Engineer: The target is a bacterial peptidase M48 domain-containing protein, possibly a single domain of it: MAKLIVTTSTDPFARGLDYLYGVRSLALNAEMIDVVEDIDKRIPLCIWIGEHIDGVNQQLEKYLQACHSCFHPWEQPAIEIFAAPLAQSLGIDALCNLQTNPITILIDVGRVVPEDWLLLVVHEYAHAHAGYPGHHEQFARSLAHLCLGLGIPPLTWQPDRESNLRFYPDCRATENPLAFWYGK

The starting binder is a nanobody: QVQLQESGGGLVQPGGSLRLSCAASGFKIKLADVSWVRQAPGEGREWVSSIYVTGNQIYYADSVKGRFTIARDNVKNTLYLLMDSLKSDDTAVYYCAKSKSVSSFGGGAAYWGQGTQVTVSS

This is the structural model for those sequences.
């Protein structure tokens, strides 16, 4: 179940702040979430989150359900998915925290163009389905199955598919990841 | 800008040892999933070892278990691969890689170094 229920406050800043620290608690390390120390940027970021994050997360949830639908119910890992601003110094678009129950997927939707968000979710779902980081063969099988089930062009059907998996998904980066989080 | 620079490769006799280094910049190595991957001439890339943020978990390919040790120095922001009991089959270009996802294992998009050659001569 989602644990990021904001308070009943009508104040978008308070809701956004609660959300930001909520996703911080779900990351593998608190430093992974950009809490934006610059107050002039933190205020509009929290307001935007408080006003809009539910809609963003509804879209990510649709992508998660599409991934689940590729598998039998007993093969589906228990997962919650949330958008989060990841620290720029990490150079990552997403993370999968296998230490939480349900498993947590965090997606920095500001780092990847919206048209490619599904591909990013598919990639993180394959990690959750494989169960542990480093299960290269299981990850490749899970990813290939998802691509087949969702009609995504399969790069992994060739004998050398492992080298192609290194670049998959090749999501298109945004120019200014943090700008999304201000509504820009 | 994420950058990775490998060093420490060279020519070594079978049974010998080498230490590879990967200097990282543009990110904190303690907060990243980082890996060593190798490519022998005419072969596909082979995953060698990873260290993950999750619990500082460390994994090795079966072909190198017990002979290779992955380590990181968070102060120097450097990843290492200590290679012992080297065999001719270990001859390859060795790459340091940083995942664009912390749950990723070489299967996602990654940042790569230029590689360092290890040659285990007959």
């Amino acid at each position: 179940m989602a644990k990021l229920i904001v308070t009943t406050s009508t104040d978008p800043f308070a809701r956004g702040l609660d959300y930001l620290y909520g996703v911080r608690s779900l990351a593998l390390n608190a430093e992974m979430i950009d809490v934006v120390e610059d107050i002039d940027k933190r205020i509009p970021l929290c307001i935007w989150i408080g006003e809009h994050i539910d809609g963003v997360n509804q879209q990510l949830e649709k992508y998660l359900q599409a991934c689940h639908s590729c598998f039998h119910p007993w093969e589906q890992p228990a997962i919650e998915i949330f958008a989060a601003p990841l620290a720029q110094s990490l150079g990552i678009d997403a993370l999968c925290n296998l230490q939480t129950n349900p498993i947590t997927i965090l997606i920095d939707v500001g780092r990847v163009v919206p048209e490619d968000w599904l591909l990013l979710v598919v990639h993180e779902y394959a990690h959750a389905h494989a169960g542990y980081p480093g299960h290269h063969e299981q990850f490749a099988r899970s990813l290939a199955h998802l691509c087949l089930g969702l009609g995504i062009p399969p790069l992994t059907w060739q004998p050398d598919r492992e080298s192609n998996l290194r670049f998959y998904p090749d999501c298109r980066a945004t120019e200014n990841p943090l700008a999304f989080w201000y509504g820009k | 800008q994420v950058q990775l620079q490998e060093s420490g490769g060279g020519l070594v006799q079978p049974g010998g040892s080498l230490r590879l280094s990967c200097a990282a910049s543009g990110f904190k190595i303690k907060l990243a999933d980082v890996s060593w991957v190798r490519q022998a001439p005419g072969e596909g890339r082979e995953w060698v070892s990873s260290i993950y943020v999750t619990g500082n978990q460390i994994y090795y390919a079966d072909s190198v278990k017990g002979r290779f040790t992955i380590a990181r120095d968070n102060v120097k922001n450097t990843l290492y691969l200590l290679m012992d009991s080297l065999k001719s089959d270990d001859t390859a270009v060795y790459y340091c890689a940083k995942s664009k996802s912390v749950s990723s294992f070489g299967g996602g998009a990654a940042y790569w170094g230029q590689g360092t050659q290890v040659t285990v001569s007959s």

Where does it sit?

Analyst: Its CDR3 loop lies along target residues Leu90 to Cys96 and reaches a helix carrying Glu124 and His127. CDR1 meets the target around Glu31, and CDR2 touches its Met32, Gln99 and Pro133. Numbering is sequential along each chain, not an antibody scheme. All structures and binding outcomes here are computed, not measured.

Engineer: What do G26Y and G108A do? Binder Gly26, in CDR1, grazes target Ser89, while Gly108, in CDR3, brushes target His123, Leu165, Arg166 and Tyr168.

Analyst: Predicted affinity is about the same, so the start remains the running best. Tyr26 still only grazes Ser89. Ala108 rests against Tyr168, and binder Val102 gains a backbone hydrogen bond with target Ala94, apparently to little net effect.

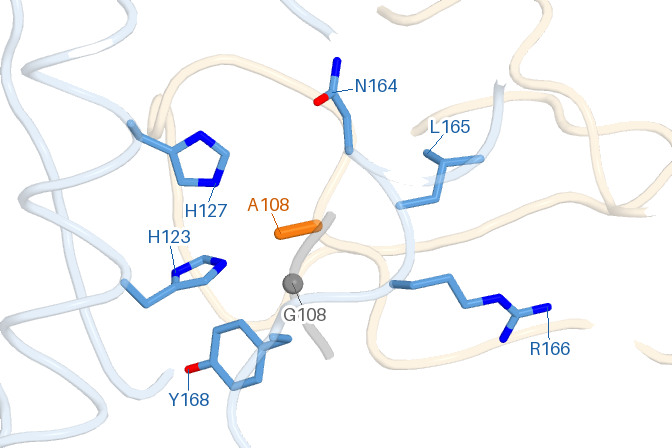
G108A, with the old residue gray, the new orange, and target residues including His123, Arg166 and Tyr168 blue. The close-ups each come from a single predicted structure, whose polar contacts are dashed; the description keeps to bonds found in a majority of the models.

Engineer: And S101K? This CDR3 serine hydrogen-bonds to target Glu124.

Analyst: The variant is predicted to bind worse and is dropped. Its placement is too uncertain to give contacts. Lysine might seem a good partner for glutamate, but it may be too long for this spot.

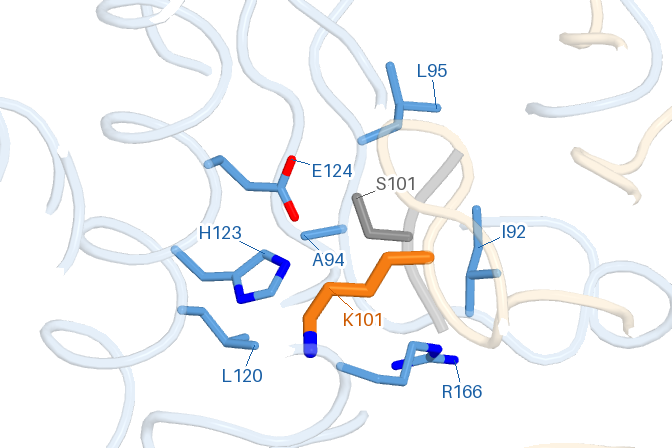
S101K beside target Ala94, His123 and Glu124.

Engineer: What about S101W, replacing that same partner of Glu124 with an aromatic?

Analyst: That edit is also predicted to impair binding, so serine stays. No reliable pose emerges, though losses with such different side chains suggest limited room.

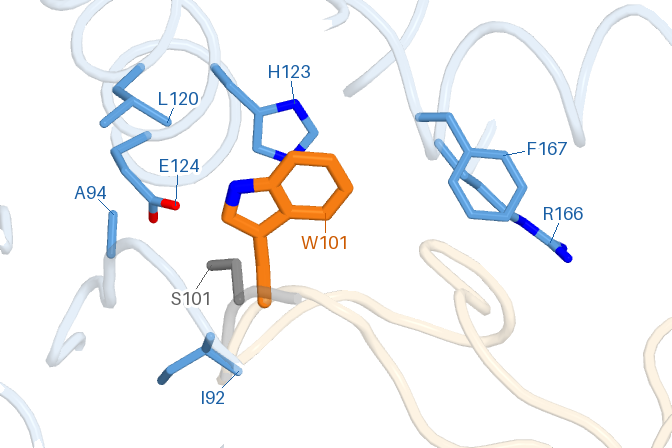
S101W near target Leu120, His123 and Glu124.

Engineer: In CDR3, Gly107 lightly touches target His123, Phe139, Leu165 and Arg166. How does G107S fare?

Analyst: Predicted affinity is lower, and glycine is retained. The complex is too uncertain to explain why, but the loop may need glycine's flexibility or small size.

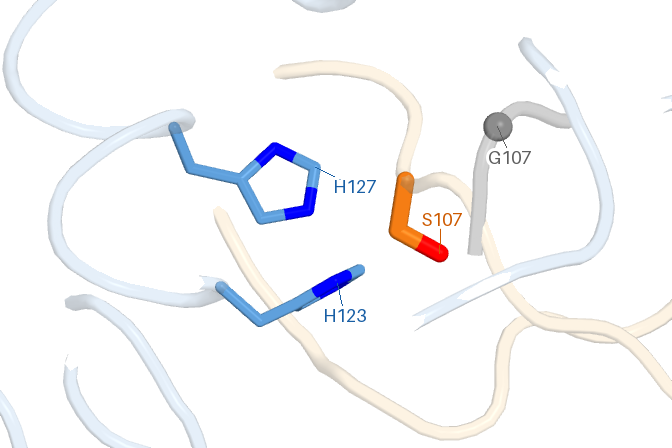
G107S near target His123 and His127, with the old binder laid onto the new pose.

Engineer: Take T54K with S101R. Binder Thr54, in CDR2, lies against target Gln99, and Ser101 has its bond to target Glu124.

Analyst: The variant is predicted to bind worse and is set aside, with no dependable contacts. Arginine fits the idea that large residues crowd position 101, although Lys54 could contribute.

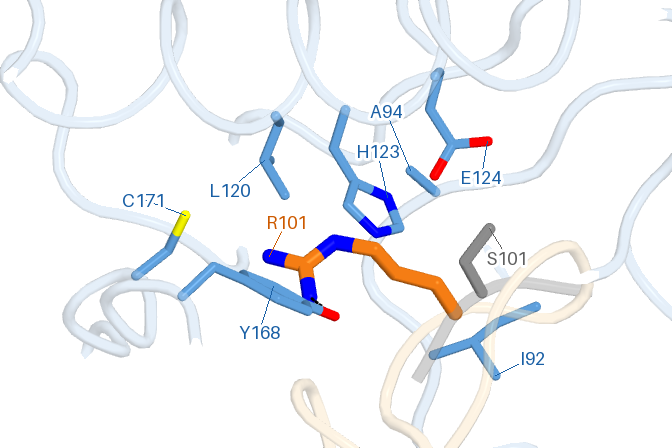
S101R among target Ala94, His123, Glu124 and Tyr168.

Engineer: What of V102R and G106S in CDR3? Val102 nestles against target Leu28, Ile92 and Leu95, while Gly106 skims target Leu165 and Arg166.

Analyst: Together they are predicted to impair binding, and neither is kept. The binder cannot be placed with confidence. A charge would plausibly suit valine's hydrophobic patch poorly, but losing the glycine may also matter.

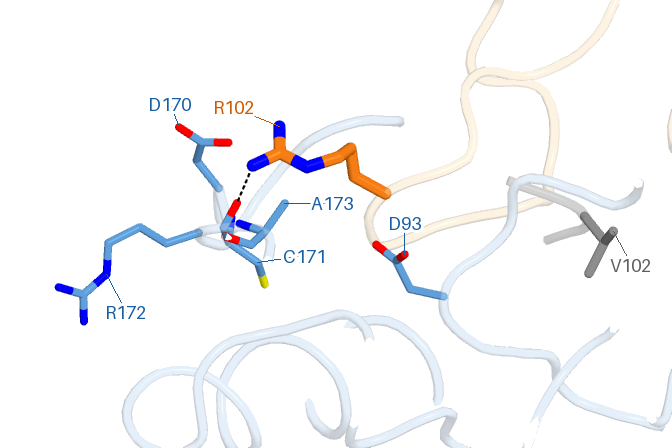
V102R near target Asp93, Asp170 and Cys171, with the old binder laid onto the new pose.

Engineer: Lys98, in CDR3, hydrogen-bonds to the backbone of target Leu90 and Gly91. What happens with K98I?

Analyst: Predicted affinity is lower, so lysine stays. There is no trustworthy pose, but isoleucine's side chain cannot donate hydrogen bonds to backbone carbonyls, a likely reason.

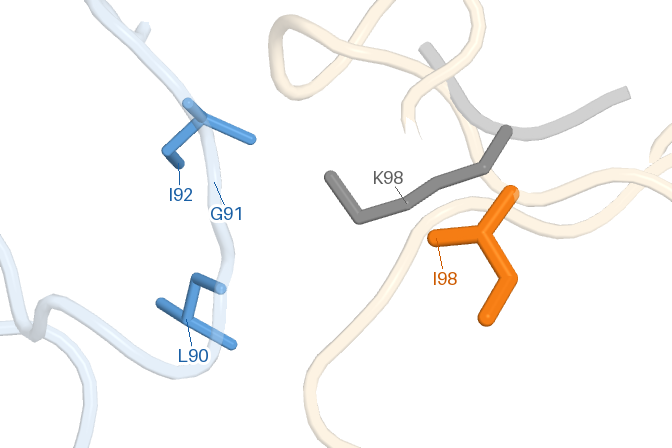
K98I beside target Leu90, Gly91 and Ile92.

Engineer: How about L31M with F105L? Leu31, in CDR1, contacts target Asn29, Glu31 and Leu90, and Phe105, in CDR3, leans on target His136.

Analyst: Predicted binding is essentially unchanged, and the start is still the running best. Met31 keeps those neighbors and adds target Met32, while Leu105 shifts to target His127. Binder Trp47 meets target Leu165, and Val102 again bonds with target Ala94. Both edited positions seem to tolerate these hydrophobic swaps.

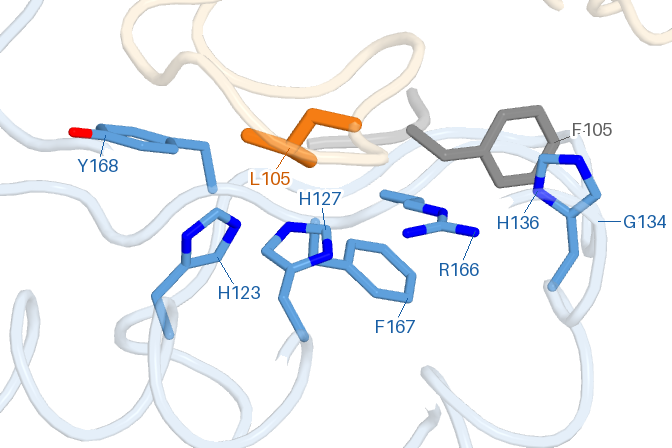
F105L near target His127, His136 and Arg166.

Engineer: And Q57S? This CDR2 glutamine only brushes target Gln99 and Pro133.

Analyst: The variant is predicted to bind better and becomes the running best. Ser57 merely grazes Pro133, but binder Tyr52 now hydrogen-bonds to target Arg166, and binder Tyr59 to Pro133's backbone. The shorter side chain may let these tyrosines settle. Val102's bond with target Ala94 appears too, though it also accompanies neutral variants.

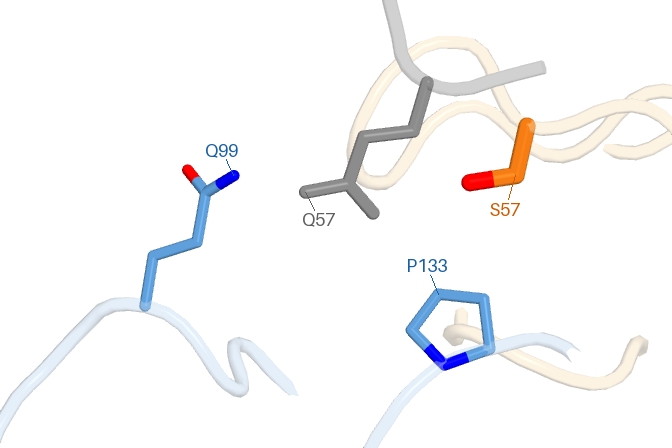
Q57S beside target Gln99 and Pro133.

Engineer: In this design, the backbone of binder Gly106 hydrogen-bonds to target His127. What does G106H do?

Analyst: It is predicted to impair binding and is discarded. His106 presses against target His127, His136, Phe139 and Phe167, but the backbone bond goes. Binder Tyr52 loses its bond to target Arg166, and binder Phe27 and Ser104 lose their packing against target Leu90 and Leu98, respectively. The ring may gain local contact by displacing the rest.

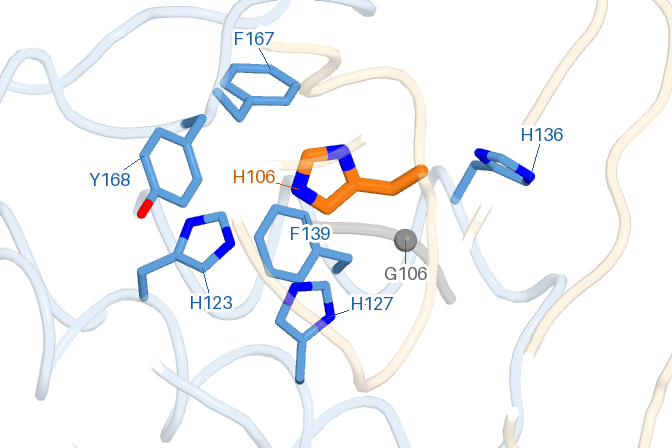
G106H among target His127, His136, Phe139 and Phe167, with the old binder laid onto the new pose.

Engineer: Consider T54N with the reversal S57Q. Binder Thr54 now skims target Leu28, Cys96, Gln99 and Pro133, and Ser57 grazes Pro133.

Analyst: Predicted affinity holds about level, so the running best stands. Asn54 contacts target Leu28 and Leu98 and hydrogen-bonds to the backbone of Cys96 and Leu98. Gln57 rests on Pro133, while binder Ser104 loses its packing against Leu98. A gain at 54 might offset the reversal, but asparagine is not tested alone.

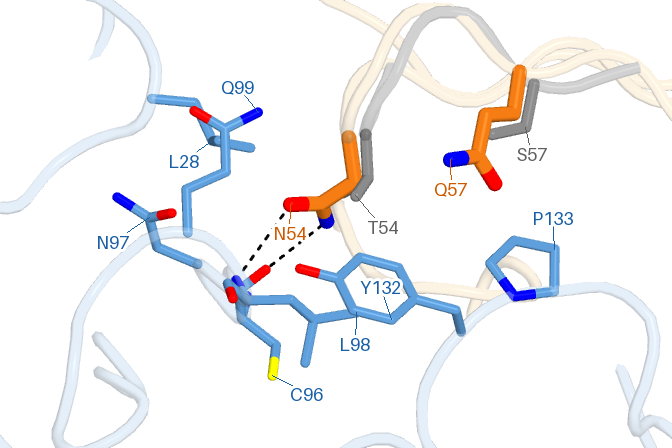
T54N and S57Q near target Leu28, Cys96, Leu98 and Pro133.

Engineer: How do Y59M and S99L fare? Tyr59, in CDR2, lies against target Pro133 and Gly134 and bonds to Pro133's backbone. Ser99, in CDR3, grazes target Gly91 and Ile92.

Analyst: Predicted affinity is lower, and neither edit carries forward. Met59 keeps only the Gly134 contact, while Leu99 adds nothing. Binder Glu46 and Trp112 pick up target Arg161 and Leu165, respectively. However, Tyr52 loses its bond to target Arg166, and binder Ser104 and Phe105 lose packing against target Pro133 and His127. The missing tyrosine ring and hydroxyl are a plausible cause, though Leu99 may share the blame.

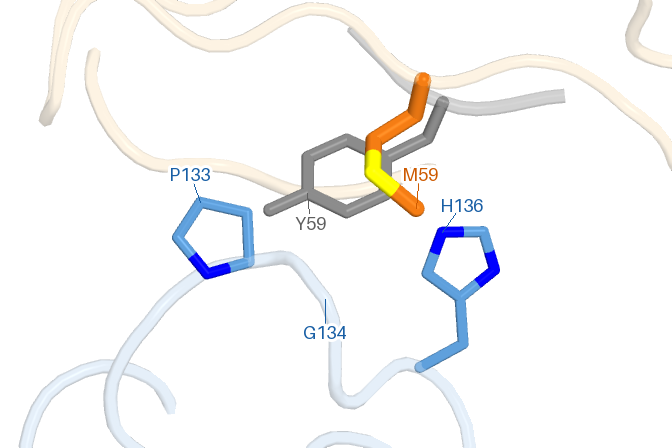
Y59M beside target Pro133, Gly134 and His136.

Engineer: What about T54Q with A109F? Thr54 still skims target Leu28, Cys96, Gln99 and Pro133, and Ala109, in CDR3, brushes target Phe167 and Asp170.

Analyst: This pair is predicted to improve binding, and both join Ser57 in the running best. Gln54 lies against target Leu98 and Gln99, while Phe109 meets target Leu165 through packing and a backbone hydrogen bond. Binder Lys30 regains a salt bridge with target Glu31, and binder Trp112 rests on target Arg166. Against that, binder Arg45 nears the like-charged Arg166, and binder Tyr52, Tyr59 and Ser101 lose hydrogen bonds to target Arg166, Pro133 and Ala94, respectively. Fuller packing may outweigh these costs, but neither edit can be credited alone.

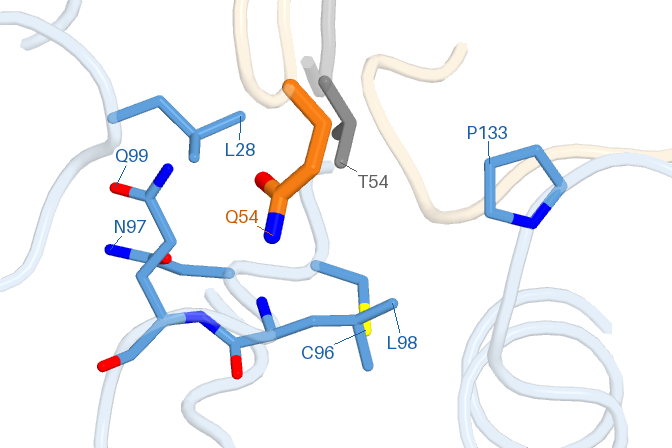
T54Q near target Cys96, Leu98 and Gln99.

Engineer: And F27R with F105W? Phe27, in CDR1, rests on target Leu90, and Phe105 now sits against target Tyr132 and Pro133.

Analyst: The variant is predicted to bind far worse and is dropped. Its pose is too doubtful to show why. Arginine may forfeit a hydrophobic contact, tryptophan may be too bulky, or both.

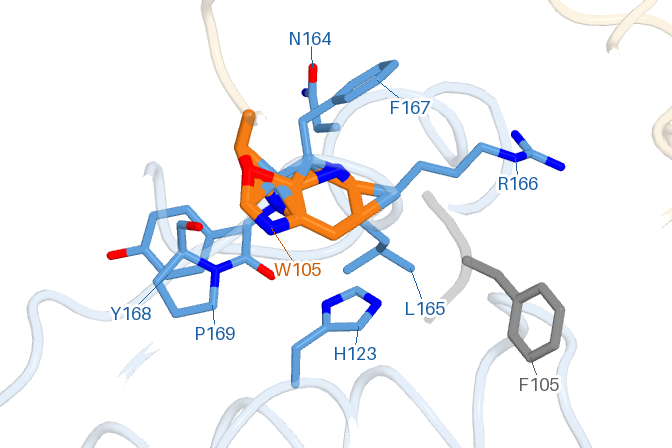
F105W near target His123, Arg166 and Tyr168, with the old binder laid onto the new pose.

Engineer: What do S101T and S103G do? Both CDR3 serines hydrogen-bond to target Glu124, and Ser103 also leans on target His127.

Analyst: Predicted affinity is higher, making this the running best. Thr101 fits against target Ala94, His123 and Glu124, while Gly103 just brushes target Cys96, His127 and Pro133. Neither keeps a hydrogen bond to Glu124. Binder Ser104 gains one to His127, Phe105 moves from Pro133 to target Leu165, and binder Gly108 forms a backbone bond with target Arg166. Binder Lys100 loses its packing against target Tyr168, and Phe109 its bond to Leu165. Threonine may fill space without crowding, and glycine may let the loop resettle, but their effects cannot be separated.

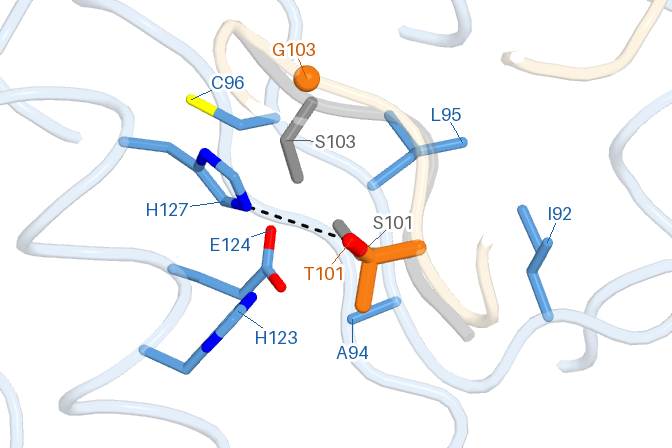
S101T and S103G among target Ala94, Cys96, His123, Glu124 and His127.

Engineer: Which design is best overall?

Analyst: This one, carrying T54Q, Q57S, S101T, S103G and A109F. It is predicted to bind far better than the start, with moderate confidence in the modelled interface. Its sequence is: QVQLQESGGGLVQPGGSLRLSCAASGFKIKLADVSWVRQAPGEGREWVSSIYVQGNSIYYADSVKGRFTIARDNVKNTLYLLMDSLKSDDTAVYYCAKSKTVGSFGGGFAYWGQGTQVTVSS

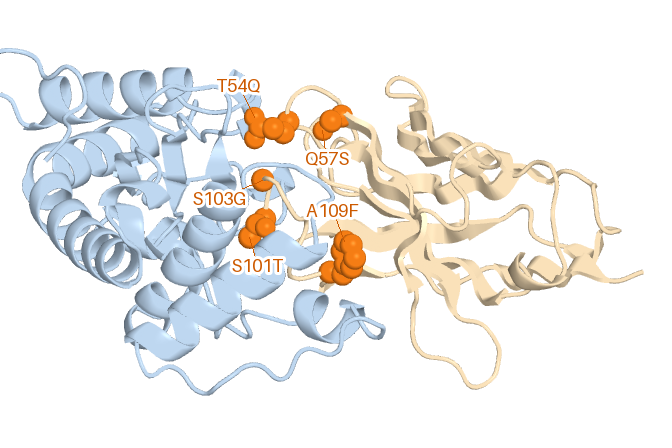
The final complex, with the target pale blue, the binder pale orange, and side chains that differ from the start as orange spheres.

Engineer: What does this target want from a binder?

Analyst: The predictions favor a CDR3 that pairs its backbone with target Asp93 to Cys96 and with Arg166. Within that loop, they favor lysine at 98 for backbone hydrogen bonds, a small residue at 101, hydrophobic residues at 102, 105 and 109, and glycines at 103, 106 and 107. In CDR2, they favor a short side chain at 57, an amide at 54 reaching the backbone of target Cys96 and Leu98, and tyrosines at 52 and 59 around target Pro133. CDR1 supplies Lys28 for a salt bridge with target Glu31, and a hydrophobic residue at 31.

They disfavor long or bulky side chains at 101, replacing the glycines at 106 and 107, and isoleucine at 98. Arginine at 27 or 102, tryptophan at 105 and methionine at 59 are suspect too, although these, like the preferences at 54, 103 and 109, rest on paired edits.